# Mutational analysis of a nanobody designed against autoantigen p27

The target was Sjogren's syndrome/scleroderma autoantigen 1 (autoantigen p27) from Archaea.

Target sequence: MAKPESREIAIKKMAEALFKGAKLLSETCPKCGSPLMEIEGKKICYVCMEEEKPIETERPSLDEVEADLLRFIRDSTSMLRNMRDTRKAIEVLRCILVAVAALKAIKSLKKLESIEESGN

Starting nanobody, numbered sequentially along the chain: QVQLVESGGGSVQAGGSLRLSCAASGYFSDVSLMGWFRQAPGKEREGVAALLVREGKPYYADSVKGRFTVSLDNAKNTVYLQMNSLKPEDTALYYCAALVLIDSSSGRGRIYTYWGQGTQVTVSA

Modelled complex:
């Protein structure tokens, strides 16, 4: 099911290339059978090129995850001010505790990323 | 399989207008890109205008921007090329083309290219 996205990206790149001077050839790719494009004398199969790329996971950045956790904690603590049911209040407190633990883990991961970027 | 039939070509004086039509039949829902190419005598075939069918995003060659408009009528499976302010340099054989994405049973899809027979546009000075 992820293959349709890579092929849609390939078609978009082919369209962009066509209007930047690339040629759409009658020759087809020996690997997949899609038409080849010629750019500056090189023959390229955009379908194979896009399918061979590593799948980019749409993973939120650690900053985005941290902001979401902080918003959740804020909203949850606000709920507690108006909460009269002790069982429900305990459940919300447990969720806050897990969110705070996750936030601590995110901050630790961010510290590891900054060490790796500095190259030491 | 997709079949393409062009119409609307002809002769016109410089500054005039023509509207090309390309009616598609067959598996139109699988068409990803549809557009127009042209080839003048002694020159290579070049892209003129195209439309990403699903997104509705148009592309134009620099030489035709502002003068030509590509559009699609989904109800009729027909792509149009409105050509205004025509110049003698626009004289060419115009082809409709469709790029169709077809998934295979093995899970690896491929792109097929379908071409029309072409329609002549002649712009006299």
């Amino acid at each position: 099911m992820a293959k349709p996205e890579s092929r849609e990206i390939a078609i978009k790149k082919m369209a962009e290339a066509l209007f930047k001077g690339a040629k759409l050839l009658s020759e087809t790719c020996p690997k997949c059978g899609s038409p080849l494009m010629e750019i500056e004398g090189k023959k390229i199969c955009y379908v194979c090129m896009e399918e061979e790329k590593p799948i980019e996971t749409e993973r939120p950045s650690l900053d985005e995850v941290e902001a979401d956790l902080l918003r959740f904690i804020r909203d949850s603590t606000s709920m507690l001010r108006n909460m009269r049911d002790t069982r429900k209040a305990i459940e919300v407190l447990r969720c806050i505790l897990v969110a705070v633990a996750a936030l601590k883990a995110i901050k630790s991961l961010k510290k590891l990323e900054s060490i790796e970027e500095s190259g030491n | 399989q997709v079949q393409l039939v062009e119409s609307g070509g002809g002769s016109v004086q410089a500054g005039g207008s023509l509207r090309l039509s390309c009616a598609a039949s067959g598996y139109f829902s699988d068409v990803s890109l549809m557009g127009w190419f042209r080839q003048a005598p002694g020159k290579e075939r070049e892209g003129v205008a195209a439309l990403l069918v699903r997104e509705g995003k148009p592309y134009y060659a620099d030489s035709v921007k502002g003068r030509f408009t590509v559009s699609l009528d989904n109800a009729k499976n027909t792509v149009y090329l409105q050509m205004n302010s025509l110049k003698p340099e626009d004289t060419a054989l115009y082809y409709c083309a469709a790029l169709v994405l077809i998934d295979s049973s093995s899970g690896r899809g491929r792109i097929y290219t379908y071409w029309g027979q072409g329609t002549q546009v002649t712009v006299s000075a």

All structures and binding effects described here were computed, and would need to be confirmed by experiment.

## CDR2 and the distal part of CDR3

In round 1, binding under G109R and Y112A was predicted to be roughly preserved. In the binder's CDR3, G109 had only grazed target R7, V47 and E51, whereas R109 packed against R7. Position 112 made no steady contact in either form, and binder R110 lost its hydrogen bond to the backbone of target G33. The gain and loss may have offset each other, and the starting design remained the incumbent.

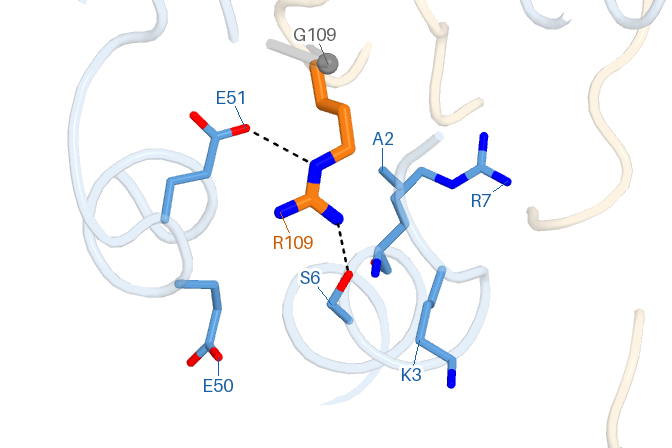
G109R near target R7, E50 and E51, with the old binder laid onto the new pose; the old side chain is gray, the new one orange and target residues blue. In every panel, a dashed line is a polar contact in that particular model; the discussion ignores those that don't recur across predictions.

In round 2, the A50F and I111L variant was expected to bind much more weakly than the incumbent and was discarded. Binder A50, in CDR2, had rested against target F19. Binder I111 had packed on target I11, P35 and V47 while its backbone hydrogen-bonded to S34. The variant could not be placed reliably on the target. Phenylalanine may have crowded a space suited to alanine, or leucine's different branching may have fitted poorly.

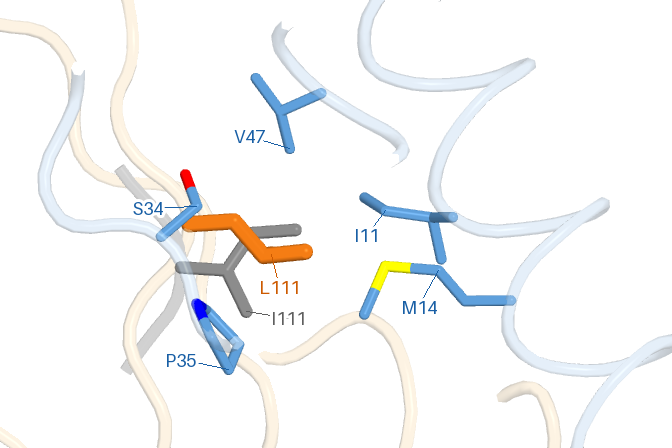
I111L among target I11, M14, S34, P35 and V47.

With R54K, R108L and T113Y in round 3, predicted binding suffered. Binder K54 kept the salt bridge to target E8, and L108 skimmed target R7 much as the arginine had. Y113 turned a marginal contact into packing on target L24, L25, S26 and P35, with hydrogen bonds to the L25 and S26 backbone. Binder R110 again lost its bond to target G33, but the contacts did not clearly explain the decline. None of the mutations was kept.

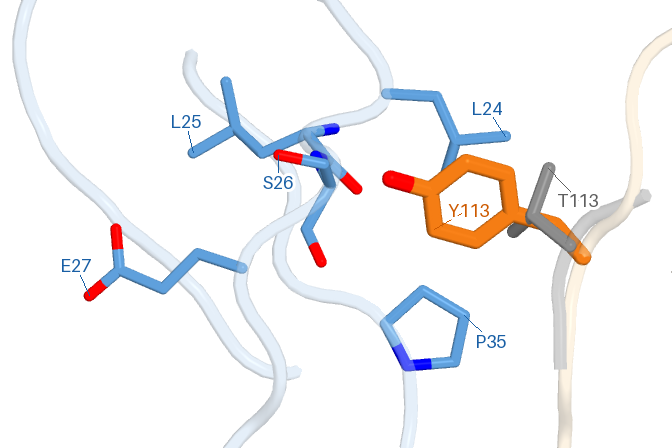
T113Y beside target L24, L25, S26 and P35, with the old binder laid onto the new pose.

In round 4, the affinity of the Y59K, L101I and R110K variant was estimated to be lower than the incumbent's. Binder Y59 had covered target A15, E16 and F19, but lysine reached only F19. K110 gave up arginine's packing and hydrogen bond at target G33. These losses plausibly outweighed the gains, which included I101 extending from target R7 to E8 and I11. The incumbent stood.

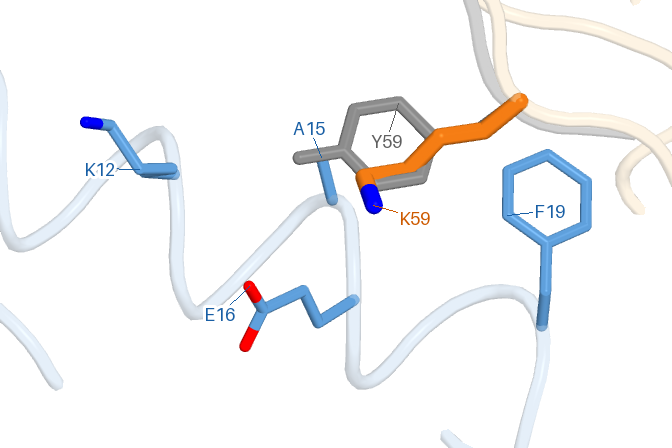
Y59K beside target K12, A15, E16 and F19.

Once I102A and G109P were in the sequence in round 5, predicted affinity was higher. Binder position 102 had no steady contact before or after, but P109 packed on target R7, V47 and E51, which glycine had scarcely reached. Binder L99 also gained packing on target I11, and binder I111 on target M14. Proline may have stiffened CDR3 in a useful shape, although its effect was not isolated. This variant became the incumbent.

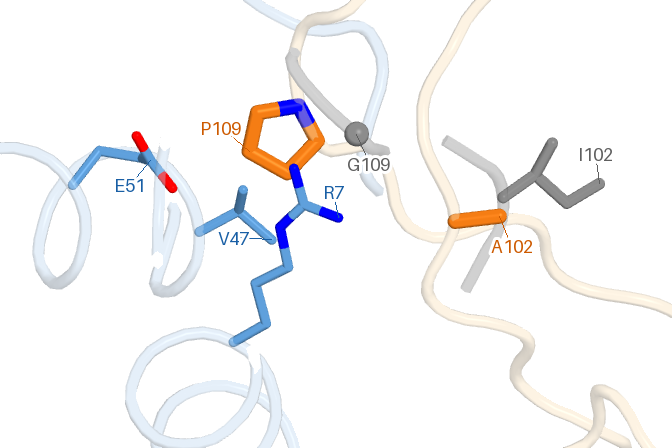
G109P and I102A with target R7, V47 and E51.

## Contacts along the target helix from R7 to F19

In round 6, binding under L52V, R54N and I111W was predicted to be severely impaired, and the variant was dropped. No dependable pose emerged. Valine shortened the binder side chain that had packed on target K12, and neutral asparagine could not form the salt bridge to target E8. Tryptophan may also have been too bulky for the site among target I11, M14, P35 and V47.

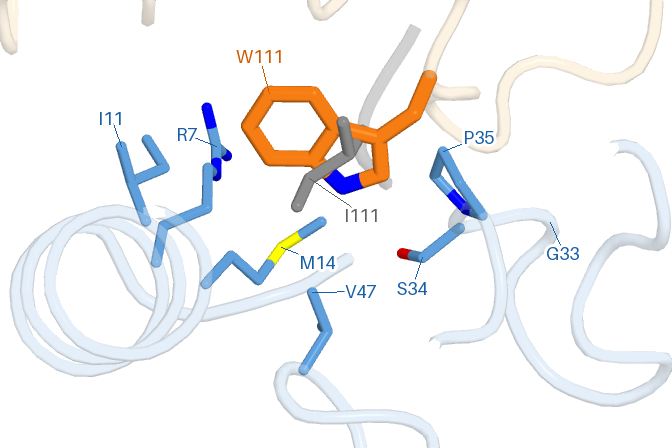
I111W among target R7, I11, M14, P35 and V47.

In round 7, the L99F and D103R variant was expected to bind more tightly than the incumbent, and replaced it. At the base of CDR3, binder L99 had packed on target I11, while the larger F99 reached M14 and L24, a nonpolar surface that plausibly suited an aromatic ring. R103 made no steady contact in place of aspartate's salt bridge to target R7, and binder P109 lost its packing on R7. The salt bridge thus appeared dispensable in this combination.

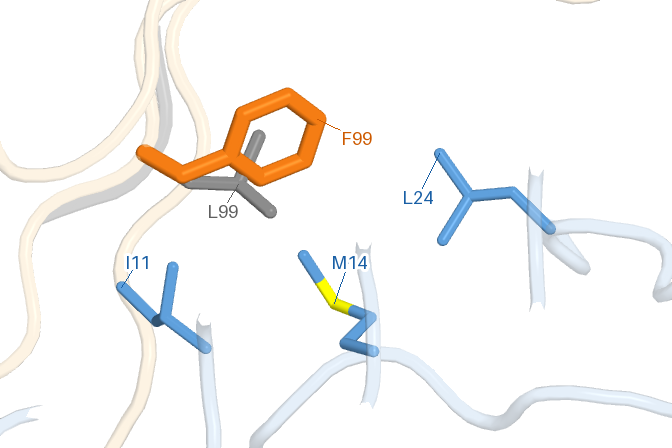
L99F near target I11, M14 and L24, with the old binder laid onto the new pose.

With A102P and T113M in round 8, predicted binding declined. Binder P102 gained a backbone hydrogen bond to target R7, and M113 packed on target L24 and P35, where threonine had only brushed P35. The pose shifted, and the added contacts left the decline unexplained. As in round 3, a larger residue at 113 touched more of the target in a weaker-ranked variant. Neither mutation was retained.

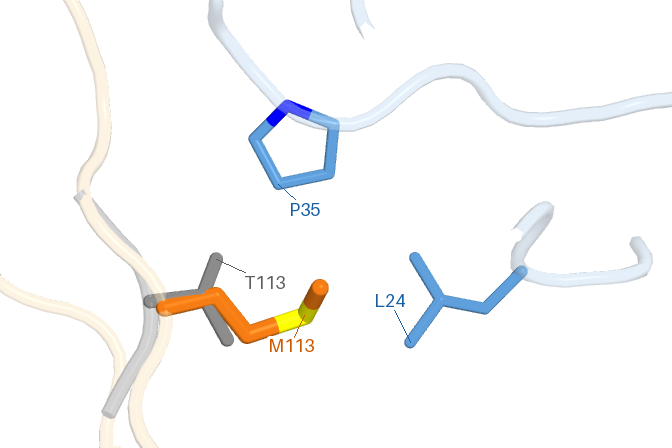
T113M beside target L24 and P35.

In round 9, the affinity of the L52K and R103V variant was estimated to fall below the incumbent's, so it was set aside. Binder K52 traded leucine's packing on target K12 for a salt bridge to E8, while V103 made only slight contact with target R7. The pose moved, and binder E55 lost its salt bridge to target K12. The new charge pair may not have repaid these losses around K12.

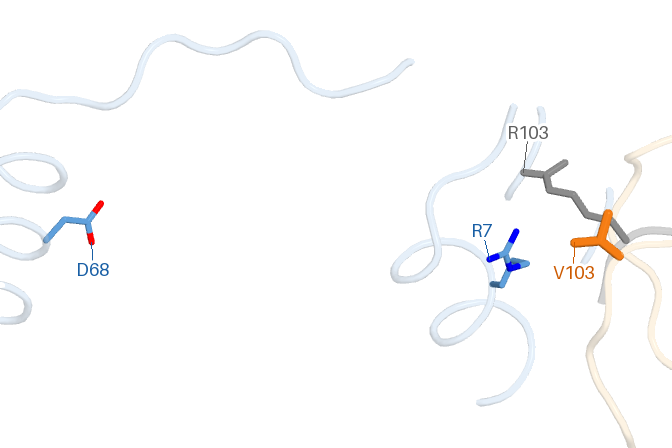
R103V with target R7 and D68.

Once A102L and P109R were introduced in round 10, predicted affinity was essentially unchanged, and the incumbent was kept. Binder position 102 still had no steady contact. R109 exchanged proline's packing on target E51 for a hydrogen bond to the backbone of target R7. This suggested that both positions tolerated varied side chains, and that proline was not uniquely suited to 109.

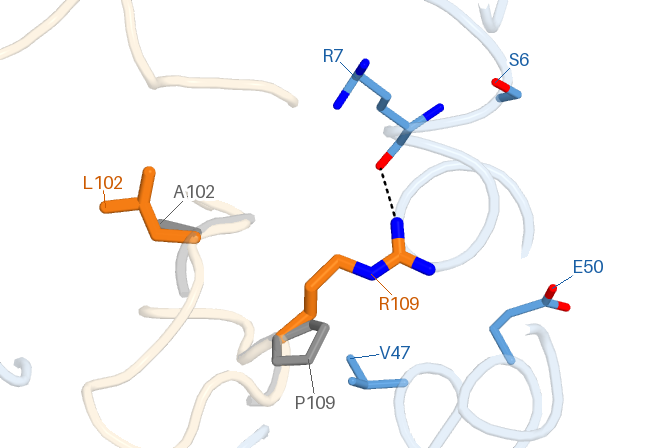
P109R and A102L near target S6, R7, V47 and E50, with the old binder laid onto the new pose.

## CDR1 and CDR3 around target I11

In round 11, binding under Y27F, L101D and I111P was predicted to be greatly impaired, with no reliable pose, and the variant was rejected. Binder Y27, in CDR1, had made no steady contact. Aspartate put a charge where binder L101 had packed on target R7 and I11. Proline at 111 changed the packing surface and removed the backbone NH, possibly breaking the hydrogen bond to target S34.

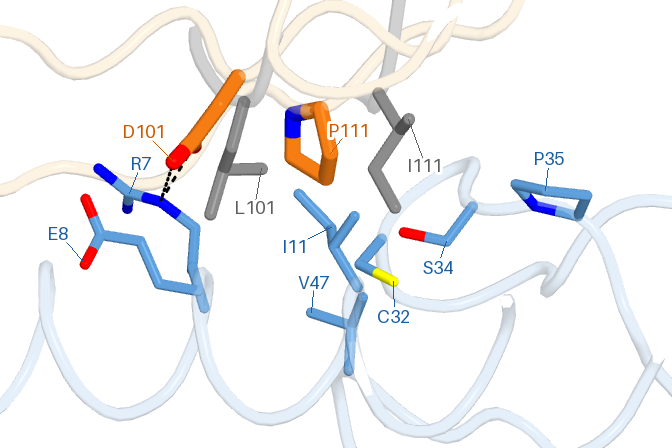
I111P and L101D near target R7, I11, S34, P35 and V47.

In round 12, the V31I, S32L and Y112A variant was expected to bind more tightly than the incumbent. Binder positions 31 and 112 had no steady contact before or after. L32 kept serine's contact with target I11 and added R7, whose long aliphatic stem can support a leucine. The pose shifted, bringing binder P109 and I111 against target R7 and giving binder A102 a backbone hydrogen bond to it, although binder F99 left target M14. Closer packing around R7 was a plausible explanation, and all three mutations were carried forward.

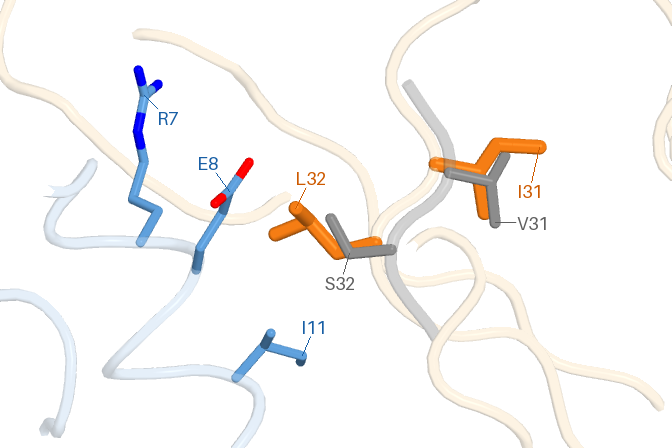
S32L and V31I near target R7, E8 and I11.

With L32F and I111F in round 13, predicted binding suffered heavily. Binder F32 packed on target I11 and M14, and F111 on A10, I11, M14 and V47, keeping the backbone bond to S34. Both lost target R7, as did binder A102, and binder L33 and F99 lost target I11. The rings seemed to displace existing packing, a cost that new contacts elsewhere did not offset. The incumbent was retained.

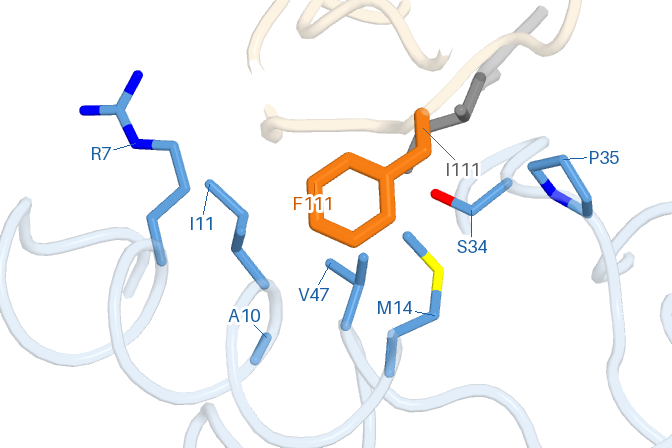
I111F among target R7, A10, I11, M14 and V47.

In round 14, the affinity of the L32S and R54S variant was estimated to be lower than the incumbent's, and it was not adopted. Restoring serine at binder position 32 kept contact with target I11 but lost R7, while S54 lost the salt bridge to target E8. Binder R108 and R110 also stopped packing on target K31 and G33, respectively. Either serine could have been responsible, since each removed an interaction with the helix.

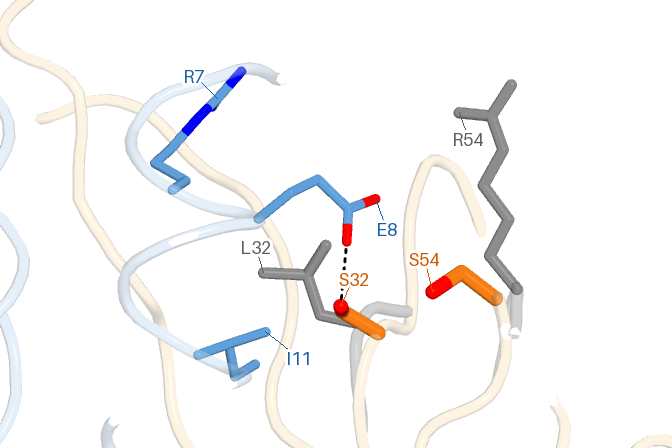
L32S and R54S near target R7, E8 and I11.

## The base of CDR3

Once F99Y and L101N were in place in round 15, predicted affinity was lower. Binder Y99 kept target I11 but exchanged L24 for P35. N101 still packed on target R7 and added a hydrogen bond to it. Polar groups are costly to bury, which may have counted against both side chains near this nonpolar patch. The incumbent stayed.

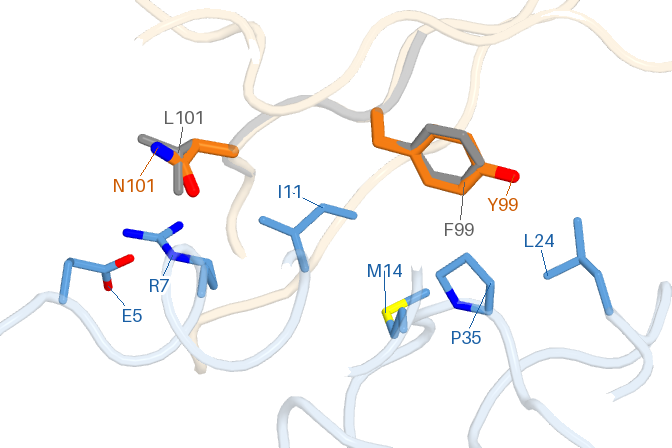
F99Y and L101N near target R7, I11, L24 and P35, with the old binder laid onto the new pose.

In round 16, binding under L32F and F99W was predicted to be sharply impaired. Binder W99 added target M14 and A15 to phenylalanine's contacts with I11 and L24. Binder F32 packed on target E8 and I11 but again lost R7, and binder R110 lost its packing on target G33. As in round 13, a pair of larger rings may have crowded the area around target I11. The variant was discarded.

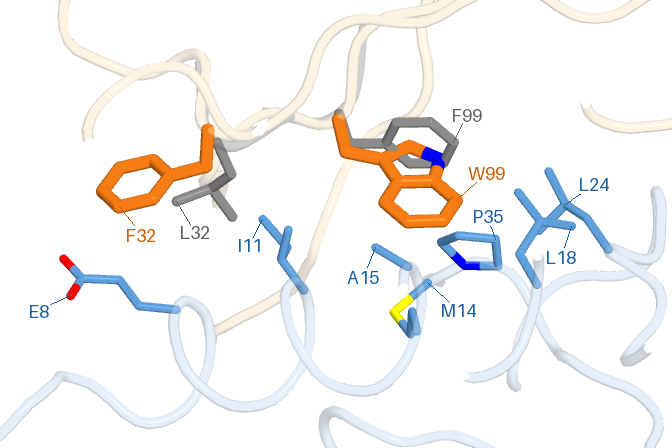
F99W and L32F near target E8, I11, M14, A15 and L24.

In round 17, the F99L and R103H variant was expected to bind more weakly than the incumbent. Binder L99 kept target I11 but fell short of L24. H103 removed a positive charge that now lay close to target R7, yet scarcely touched that residue. Packing was also lost between binder L32 and target R7, and between binder R108 and target K31. The reduced packing may have outweighed any relief of repulsion, and neither mutation was kept.

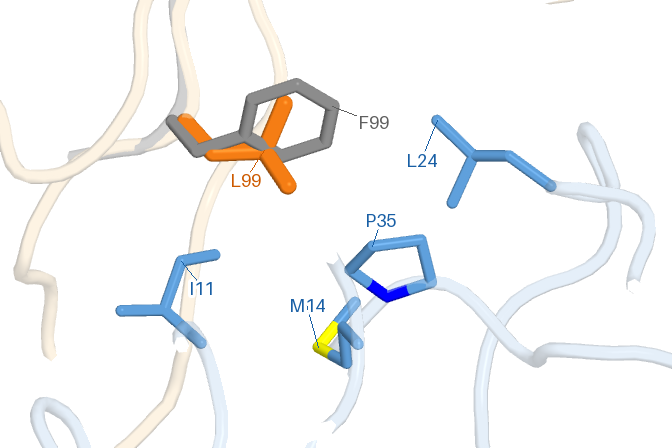
F99L near target I11, M14, L24 and P35.

## What the predictions favored

The best design was the round 12 variant, carrying V31I, S32L, L99F, I102A, D103R, G109P and Y112A. Its modelled interface was confident, and it was predicted to bind far better than the starting nanobody.

Final sequence: QVQLVESGGGSVQAGGSLRLSCAASGYFSDILLMGWFRQAPGKEREGVAALLVREGKPYYADSVKGRFTVSLDNAKNTVYLQMNSLKPEDTALYYCAAFVLARSSSGRPRIATYWGQGTQVTVSA

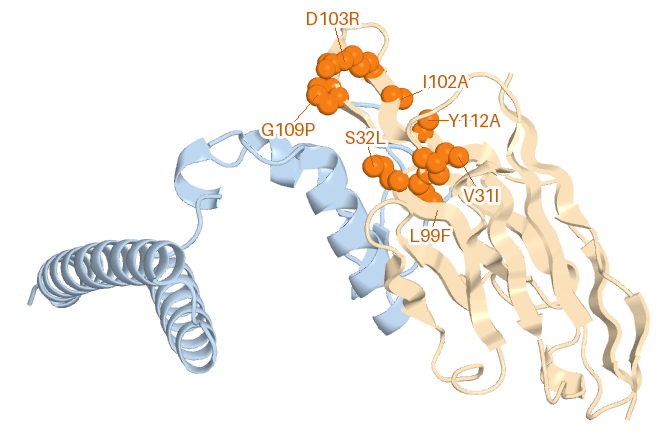
The whole final complex, with the target pale blue, the binder pale orange and side chains that differ from the start as orange spheres.

Because mutations were always made in groups, individual preferences remained inferences. The predictions favored close, nonpolar packing around target R7 and I11, with leucine at binder positions 32 and 101 and isoleucine at 111. Every variant that replaced I111, whether with leucine, tryptophan, proline or phenylalanine, was predicted to bind far more weakly. At 99, phenylalanine spanning target I11 and L24 was favored over variants carrying leucine, tyrosine or tryptophan.

In CDR2, the favored designs kept a small A50 and an aromatic Y59 against target F19, L52 on target K12, and salt bridges from R54 and E55 to target E8 and K12, respectively. Binder R110 and the I111 backbone held the target loop from C32 to S34. Binder F37 on target L18 and L24, and binder E44 paired with target K23, supplied framework contacts that were never tested by mutation. Positions 102, 109 and 112 appeared more tolerant, and an acidic residue at 103 was not required.

The predictions argued against aromatic bulk at 32 or 111, polar residues at 101, lysine in place of L52 or Y59, and larger side chains at 113. They favored side chains sized to preserve the packing around target R7 and I11 over those that simply touched more of the target.